Side-chain changes in a minibinder directed at a DUF3052 protein

The target was a DUF3052 domain-containing protein from Opitutae.

Target sequence: MFAADGALKITHTGGFATLGLADRATAEKWALKIRYPKSLIDKLGVKPDSRIAVLGVTDLEFLAQAQERLGAPPPRKSGAALDFIFYAADSAAELAELKSLKTHLQPAGAIWVVSLKGKAATIKDTDVMKAARAAGLVDNKVCGFSATHTALKLVIPKDRRKGWSL

Starting minibinder sequence: MSEAERLLEVFIEILEDAKDEIKYRLKRALYRFTPRRSRGRNSADYDRYVGALEDLIDKIVDKLVEEIIAILIALFAREERRRRQ

Predicted complex (target, then binder):
Amino acid sequence: MFAADGALKITHTGGFATLGLADRATAEKWALKIRYPKSLIDKLGVKPDSRIAVLGVTDLEFLAQAQERLGAPPPRKSGAALDFIFYAADSAAELAELKSLKTHLQPAGAIWVVSLKGKAATIKDTDVMKAARAAGLVDNKVCGFSATHTALKLVIPKDRRKGWSL
Amino acid sequence: MSEAERLLEVFIEILEDAKDEIKYRLKRALYRFTPRRSRGRNSADYDRYVGALEDLIDKIVDKLVEEIIAILIALFAREERRRRQ
């Protein structure tokens, strides 16, 4: 499979198929996704040297990928100067904790709020966006965490990072 | 599993990721364009209004992507039958 002239060619046992795309840059992005799909832990941005905390997230595939990436079981307790907090939240009460959790972040750090999606969801994505802004955070990315959960990335706005942490 | 089945699975994964991104961008726009004056006047009405539009976004995008995936599955199944025949 490769990208050429704004098209994506896909080969399989019985031949190949061509997908017409708008431009070469778009075709190249899709070819990379098909050939080298990102793992969940890559989509979440966790590096081997990341400092993370995992609060209430119990997904076994996520935990296994985080352990493999970090070389140790991911910490289940909050720490200080964290790069990422993975926080399970499915209620307004749980969303109210975001302000406290923010104080544990590095200025460039993020909270990934992991919540139920679809018919099982008990809070809406706009509820998470609202609670984030009330806590001095903003959303900037989404990730399909699993078949049952979505993850929304919350960051400290760039203009609020100057000075000190807070 | 066959290479064609693996390729179809990759397409479905890409479409599911695109579904999530489309919903997110629409919901973020919904949150940004809902008037702040309405929020200050009556937050319960605001929350109900935004919630209803969010549900509509979910339904429309889920249906569109579901239909695209169904078409892709049907096309792959037809192609596999023809090549075996």
């Amino acid at each position: 499979m490769f990208a050429a002239d704004g098209a994506l060619k896909i080969t399989h046992t019985g031949g190949f198929a061509t997908l017409g795309l708008a431009d070469r840059a778009t075709a190249e992005k899709w070819a990379l996704k098909i050939r080298y799909p990102k793992s969940l832990i890559d989509k979440l941005g966790v590096k081997p040297d990341s400092r993370i905390a995992v609060l209430g997230v119990t997904d076994l595939e996520f935990l296994a990928q985080a352990q493999e990436r970090l070389g140790a079981p991911p910490p289940r307790k909050s720490g200080a100067a964290l790069d990422f907090i993975f926080y399970a939240a499915d209620s307004a009460a749980e969303l109210a904790e975001l302000k406290s959790l923010k104080t544990h972040l590095q200025p460039a750090g993020a909270i990934w709020v992991v919540s139920l999606k679809g018919k099982a969801a008990t809070i809406k994505d706009t509820d998470v966006m609202k609670a984030a802004r009330a806590a001095g955070l903003v959303d900037n990315k989404v990730c399909g965490f699993s078949a049952t959960h979505t993850a929304l990335k919350l960051v400290i706005p760039k203009d609020r990072r100057k000075g000190w942490s807070l | 599993m066959s290479e064609a089945e693996r390729l179809l699975e990759v397409f479905i994964e890409i479409l599911e990721d695109a579904k999530d991104e489309i919903k997110y961008r629409l919901k973020r726009a919904l949150y940004r364009f809902t008037p702040r004056r309405s929020r200050g006047r009556n937050s319960a009405d605001y929350d109900r209004y935004v919630g209803a539009l969010e549900d509509l976004i979910d339904k429309i995008v889920d249906k569109l992507v579901e239909e695209i995936i169904a078409i892709l599955i049907a096309l792959f199944a037809r192609e596999e039958r023809r090549r075996r025949q």

All structures and effects on binding described here were predicted by computation, and none was measured.

The first candidate combined A4Q, F11M and E54Q and was expected to reduce affinity, so the starting design remained the incumbent. Binder positions 4 and 11 made no stable contact before or after. On the binder's second helix, Q54 preserved the glutamate's packing against target K124 and T126 and its hydrogen bonds to target D125 and T126, while removing a like charge near D125. The binder shifted on the target, but the contacts did not explain the loss.

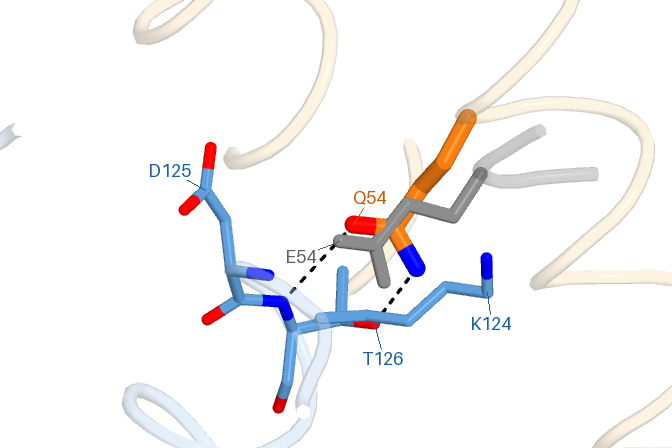
E54Q beside target K124, D125 and T126, with the old side chain in gray, the new one in orange and target residues in blue. Throughout, dashed lines are the polar contacts of just the one model drawn; the text follows the consensus of the predictions, so the two can differ.

Together, E3I, R28M and E54P were expected to reduce affinity sharply, and were discarded. The binder could no longer be placed reliably on the target. In the incumbent, R28 on the first helix formed a salt bridge with target D139, which methionine cannot do. Proline at binder position 54 probably removed the hydrogen bonds to target D125 and T126 and may also have distorted the helix.

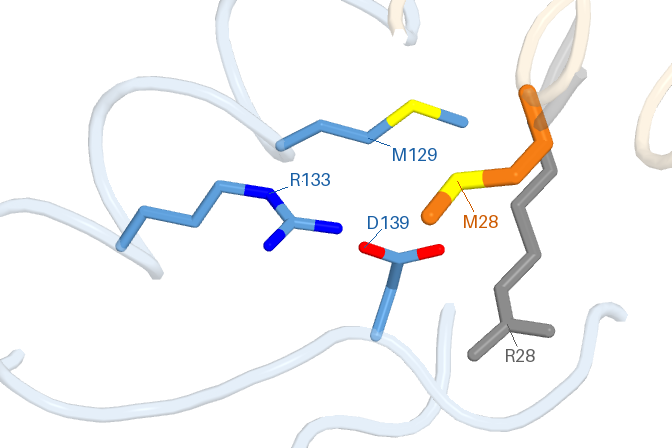
R28M with target M129, R133 and D139.

The single change P35Q was expected to enhance affinity and gave a new incumbent. The proline, late in the first helix, had no stable contact, whereas glutamine grazed target R133. Binder D20 also gained a hydrogen bond to the backbone of target G144. With so little direct contact, the benefit may have come from replacing proline with a residue better suited to a helix.

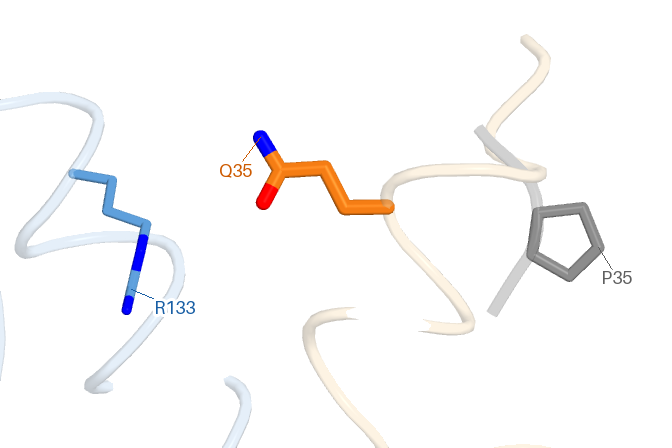
P35Q near target R133, with the old binder superimposed on the new pose.

For Y31F with E54R, a large reduction in affinity was expected, and the incumbent stood. Binder F31 retained the tyrosine's packing against target M129, K130 and R133. Binder R54, however, lost the hydrogen bonds to target D125 and T126 and brought a positive charge near target K124, whose salt bridge with binder D55 disappeared. The arginine was therefore the likelier cause, although it was not tested alone.

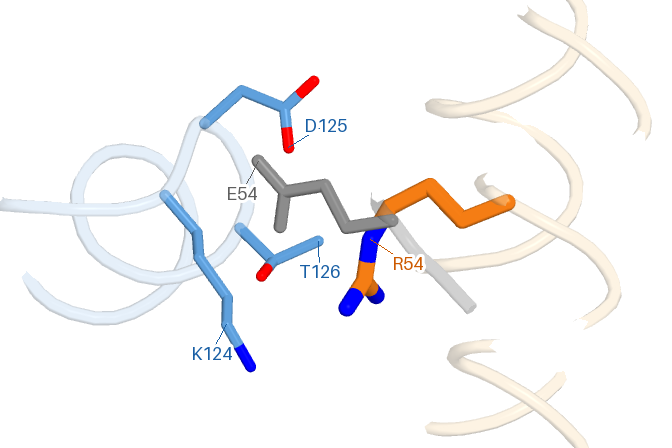
E54R with target K124, D125 and T126.

The next candidate, carrying Y31D and I69K, was expected to enhance affinity and became the incumbent. On the binder's first helix, D31 still packed against target M129 but exchanged the ring's packing on target K130 and R133 for a salt bridge with R133. Binder position 69 had no lasting contact in either form. Pairing with the arginine plausibly outweighed the new proximity to negatively charged target D139, though a contribution from I69K could not be excluded.

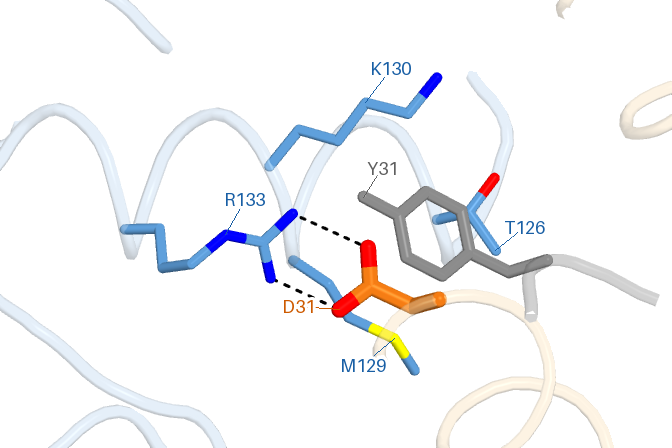
Y31D among target T126, M129, K130 and R133.

I14L was expected to leave affinity essentially unchanged and was not retained. Both side chains rested against target K33 from the first helix, consistent with their similar size and hydrophobicity.

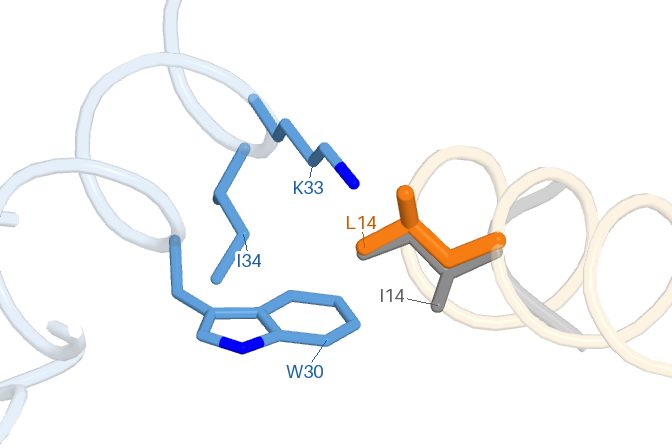
I14L beside target W30, K33 and I34.

Pairing L8K with E79L had no appreciable effect on expected affinity, and the incumbent was kept. The pose moved, but neither position, one on each helix, engaged the target consistently before or after.

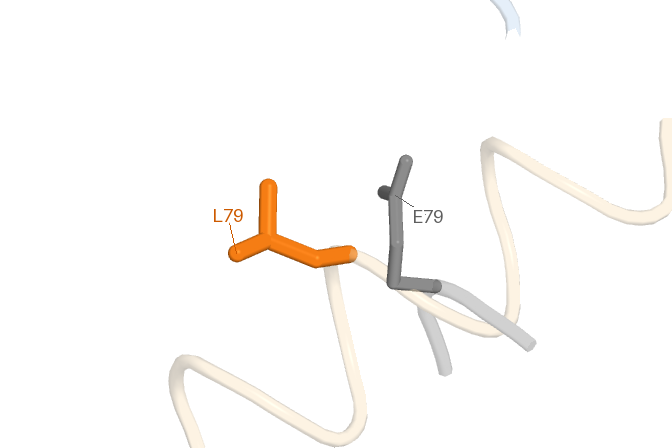
E79L, with no target residue near enough to be drawn.

With L7Y and R28K, affinity was expected to stay about level, so neither was adopted. Binder position 7 lost its packing against target I10, while K28 made a salt bridge with target D139, which the incumbent's arginine only brushed. These effects along the first helix may have offset each other as the binder shifted.

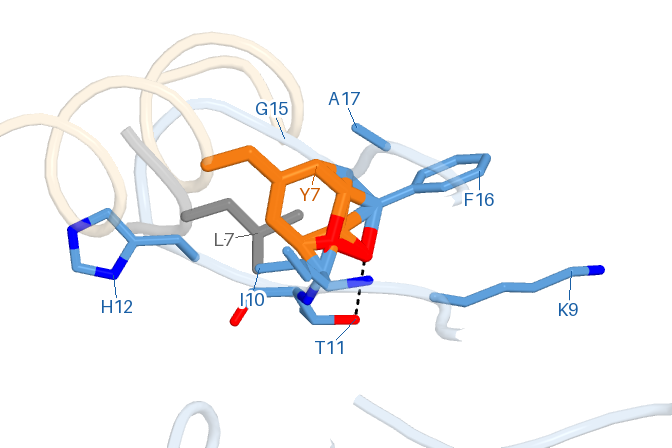
L7Y near target K9, I10, T11 and H12.

A candidate bearing S38L and R83L was expected to match the incumbent in affinity and was set aside. Both positions lay toward the ends of their helices and, despite an altered pose, had no persistent target contact with either side chain.

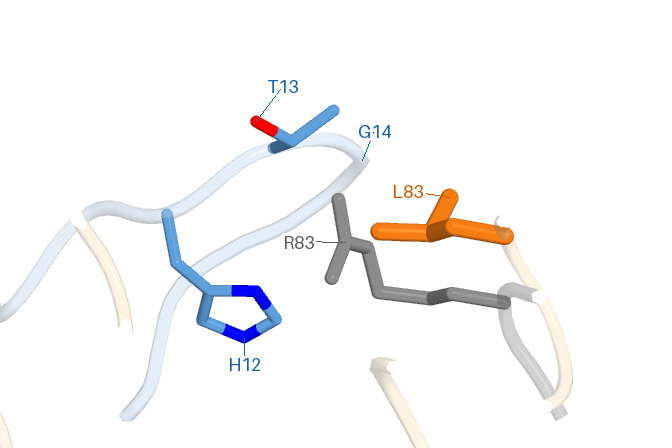
R83L with target H12, T13 and G14.

R32M and R83D were jointly expected to make little difference to affinity and were not carried forward. Methionine gave up a salt bridge with target D139 but also removed a positive charge near target R133, while binder D83 gained a hydrogen bond to target H12. The gains and losses appeared roughly to balance.

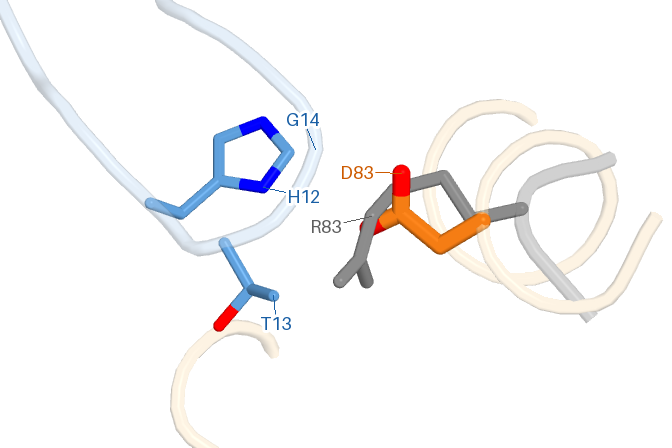
R83D with target H12, T13 and G14.

The combination of E13F, R28V and E54Y was expected to reduce affinity severely and was rejected. No dependable bound arrangement emerged, so only the former contacts could be interpreted. Binder E13 had formed a salt bridge with target K43, R28 had lightly touched target M129 and D139, and E54 had hydrogen-bonded to target D125 and T126. A bulky tyrosine probably could not reproduce those hydrogen bonds, but any of the changes might have contributed.

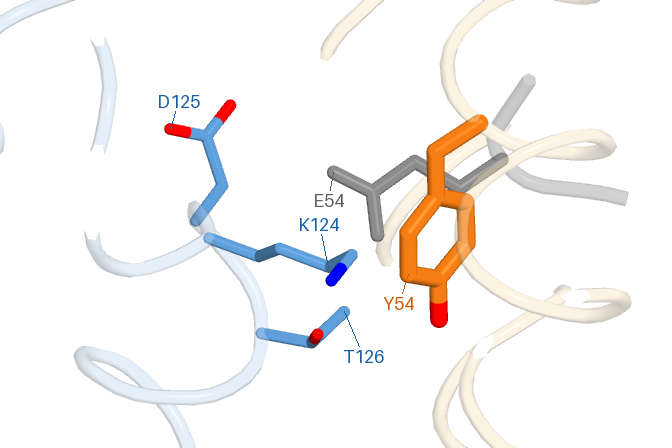
E54Y with target K124, D125 and T126.

Introducing E3Y and F11A left expected affinity much as it was, and the incumbent remained. Near the start of the first helix, position 3 lost a marginal contact with target T11 as the pose changed. Binder position 11 had no stable contact to lose.

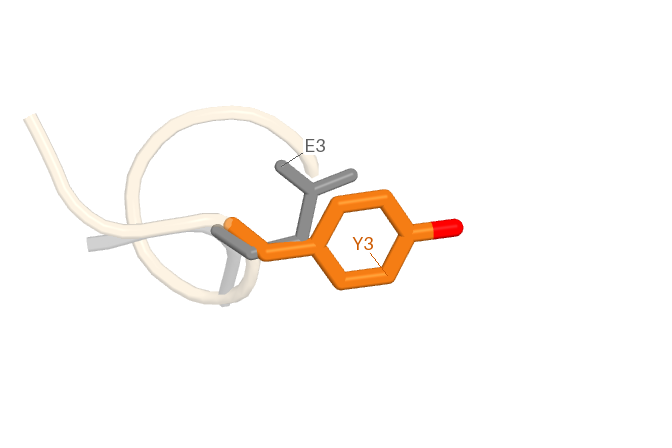
E3Y, with the old binder superimposed on the new pose and no target residue close enough to be drawn.

A4L was expected to be neutral for affinity and was dropped. The binder settled somewhat differently, but the larger side chain on its first helix found no regular partner on the target, just as alanine had not.

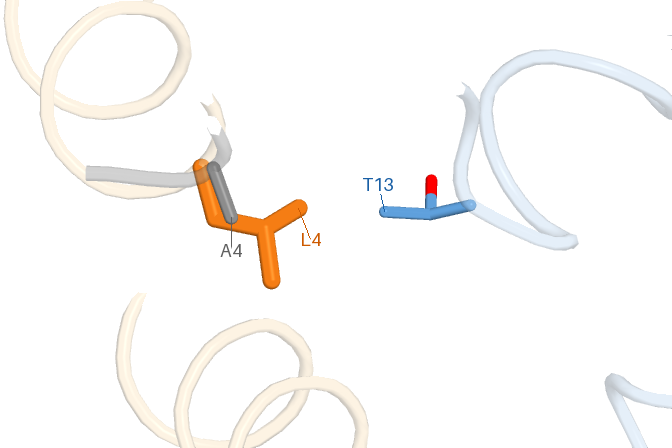
A4L near target T13.

An enhancement of affinity was expected from F11M, G51S and F76I, and this candidate became the incumbent. Binder positions 11 and 76 remained without stable contacts, and S51, like the glycine, only skimmed target K124. Nearby, binder V50 gained packing against target T126, and binder E54 against target D125. Replacing a flexible glycine may have steadied this part of the second helix, but no single change could be credited.

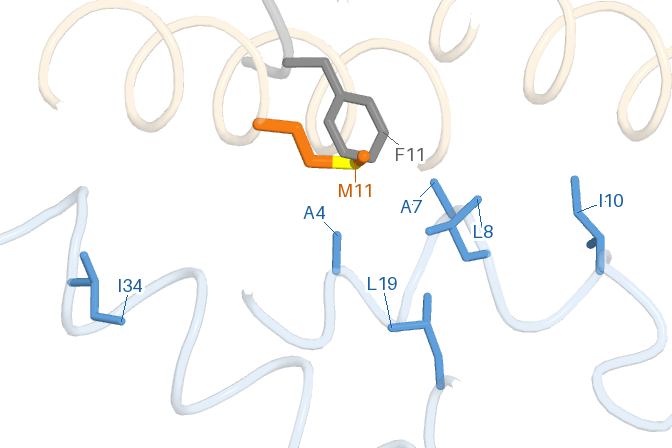
F11M with target A4, A7, L8, I10, L19 and I34.

The changes I14L, A18E and S43E were expected to have no clear effect on affinity and were not kept. Binder L14 packed against target W30, K33 and I34, binder E18 formed salt bridges with target K29 and K33, and E43 in the binder's loop paired with target K130. None of these positions had held a stable contact in the incumbent, so the contacts did not account for the result. Exposed salt bridges may have repaid little more than the cost of displacing water.

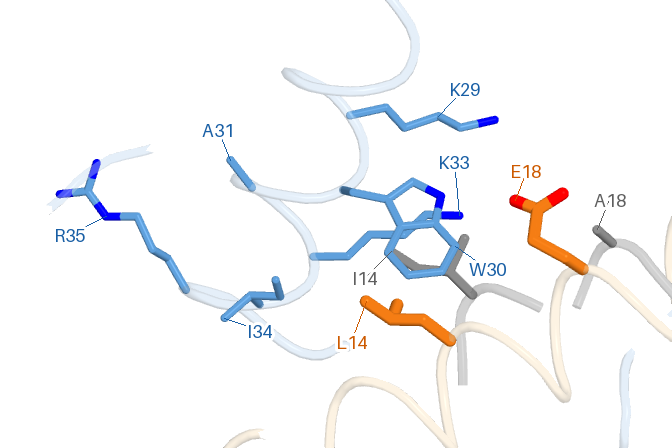
I14L and A18E with target K29, W30, K33 and I34.

The best design overall thus carried P35Q, Y31D, I69K, F11M, G51S and F76I, which together were expected to enhance affinity greatly over the start. Its interface was predicted with confidence.

Final sequence: MSEAERLLEVMIEILEDAKDEIKYRLKRALDRFTQRRSRGRNSADYDRYVSALEDLIDKIVDKLVEEIKAILIALIAREERRRRQ

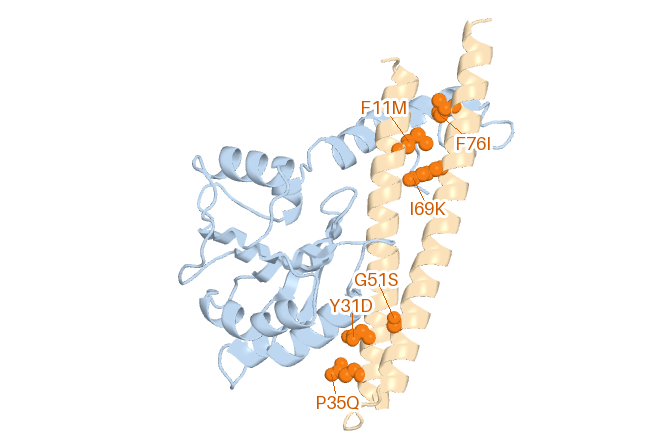
The final complex, with the target in pale blue, the binder in pale orange and side chains differing from the start as orange spheres.

The predictions favored a binder that surrounded one aromatic anchor with complementary charges. Binder Y24 packed against target M129, L152 and the stretch from D139 to V142, hydrogen-bonding to D139 and the backbone of N140 and K141. Binder D17, D47 and D55 paired with target K43, K130 and K124, respectively, binder K27 paired with target D125, and binder V50 supplied a small hydrophobic contact with target T126. These positions were never varied, so their importance was inferred from structure alone. Around target R133 and D139, the preferred arrangement on the binder was aspartate at 31 and glutamine in place of proline at 35, with basic residues at 28 and 32 that tolerated some substitution.

The predictions also favored keeping glutamate at binder position 54, against the backbone of target D125 and T126. Every candidate that replaced it was expected to lose affinity, most heavily those with proline, arginine or tyrosine, although each carried other changes too. Serine at binder position 51 was favored as part of a group with M11 and I76, whereas most other changes near the binder's termini, and additional peripheral salt bridges, offered little predicted benefit.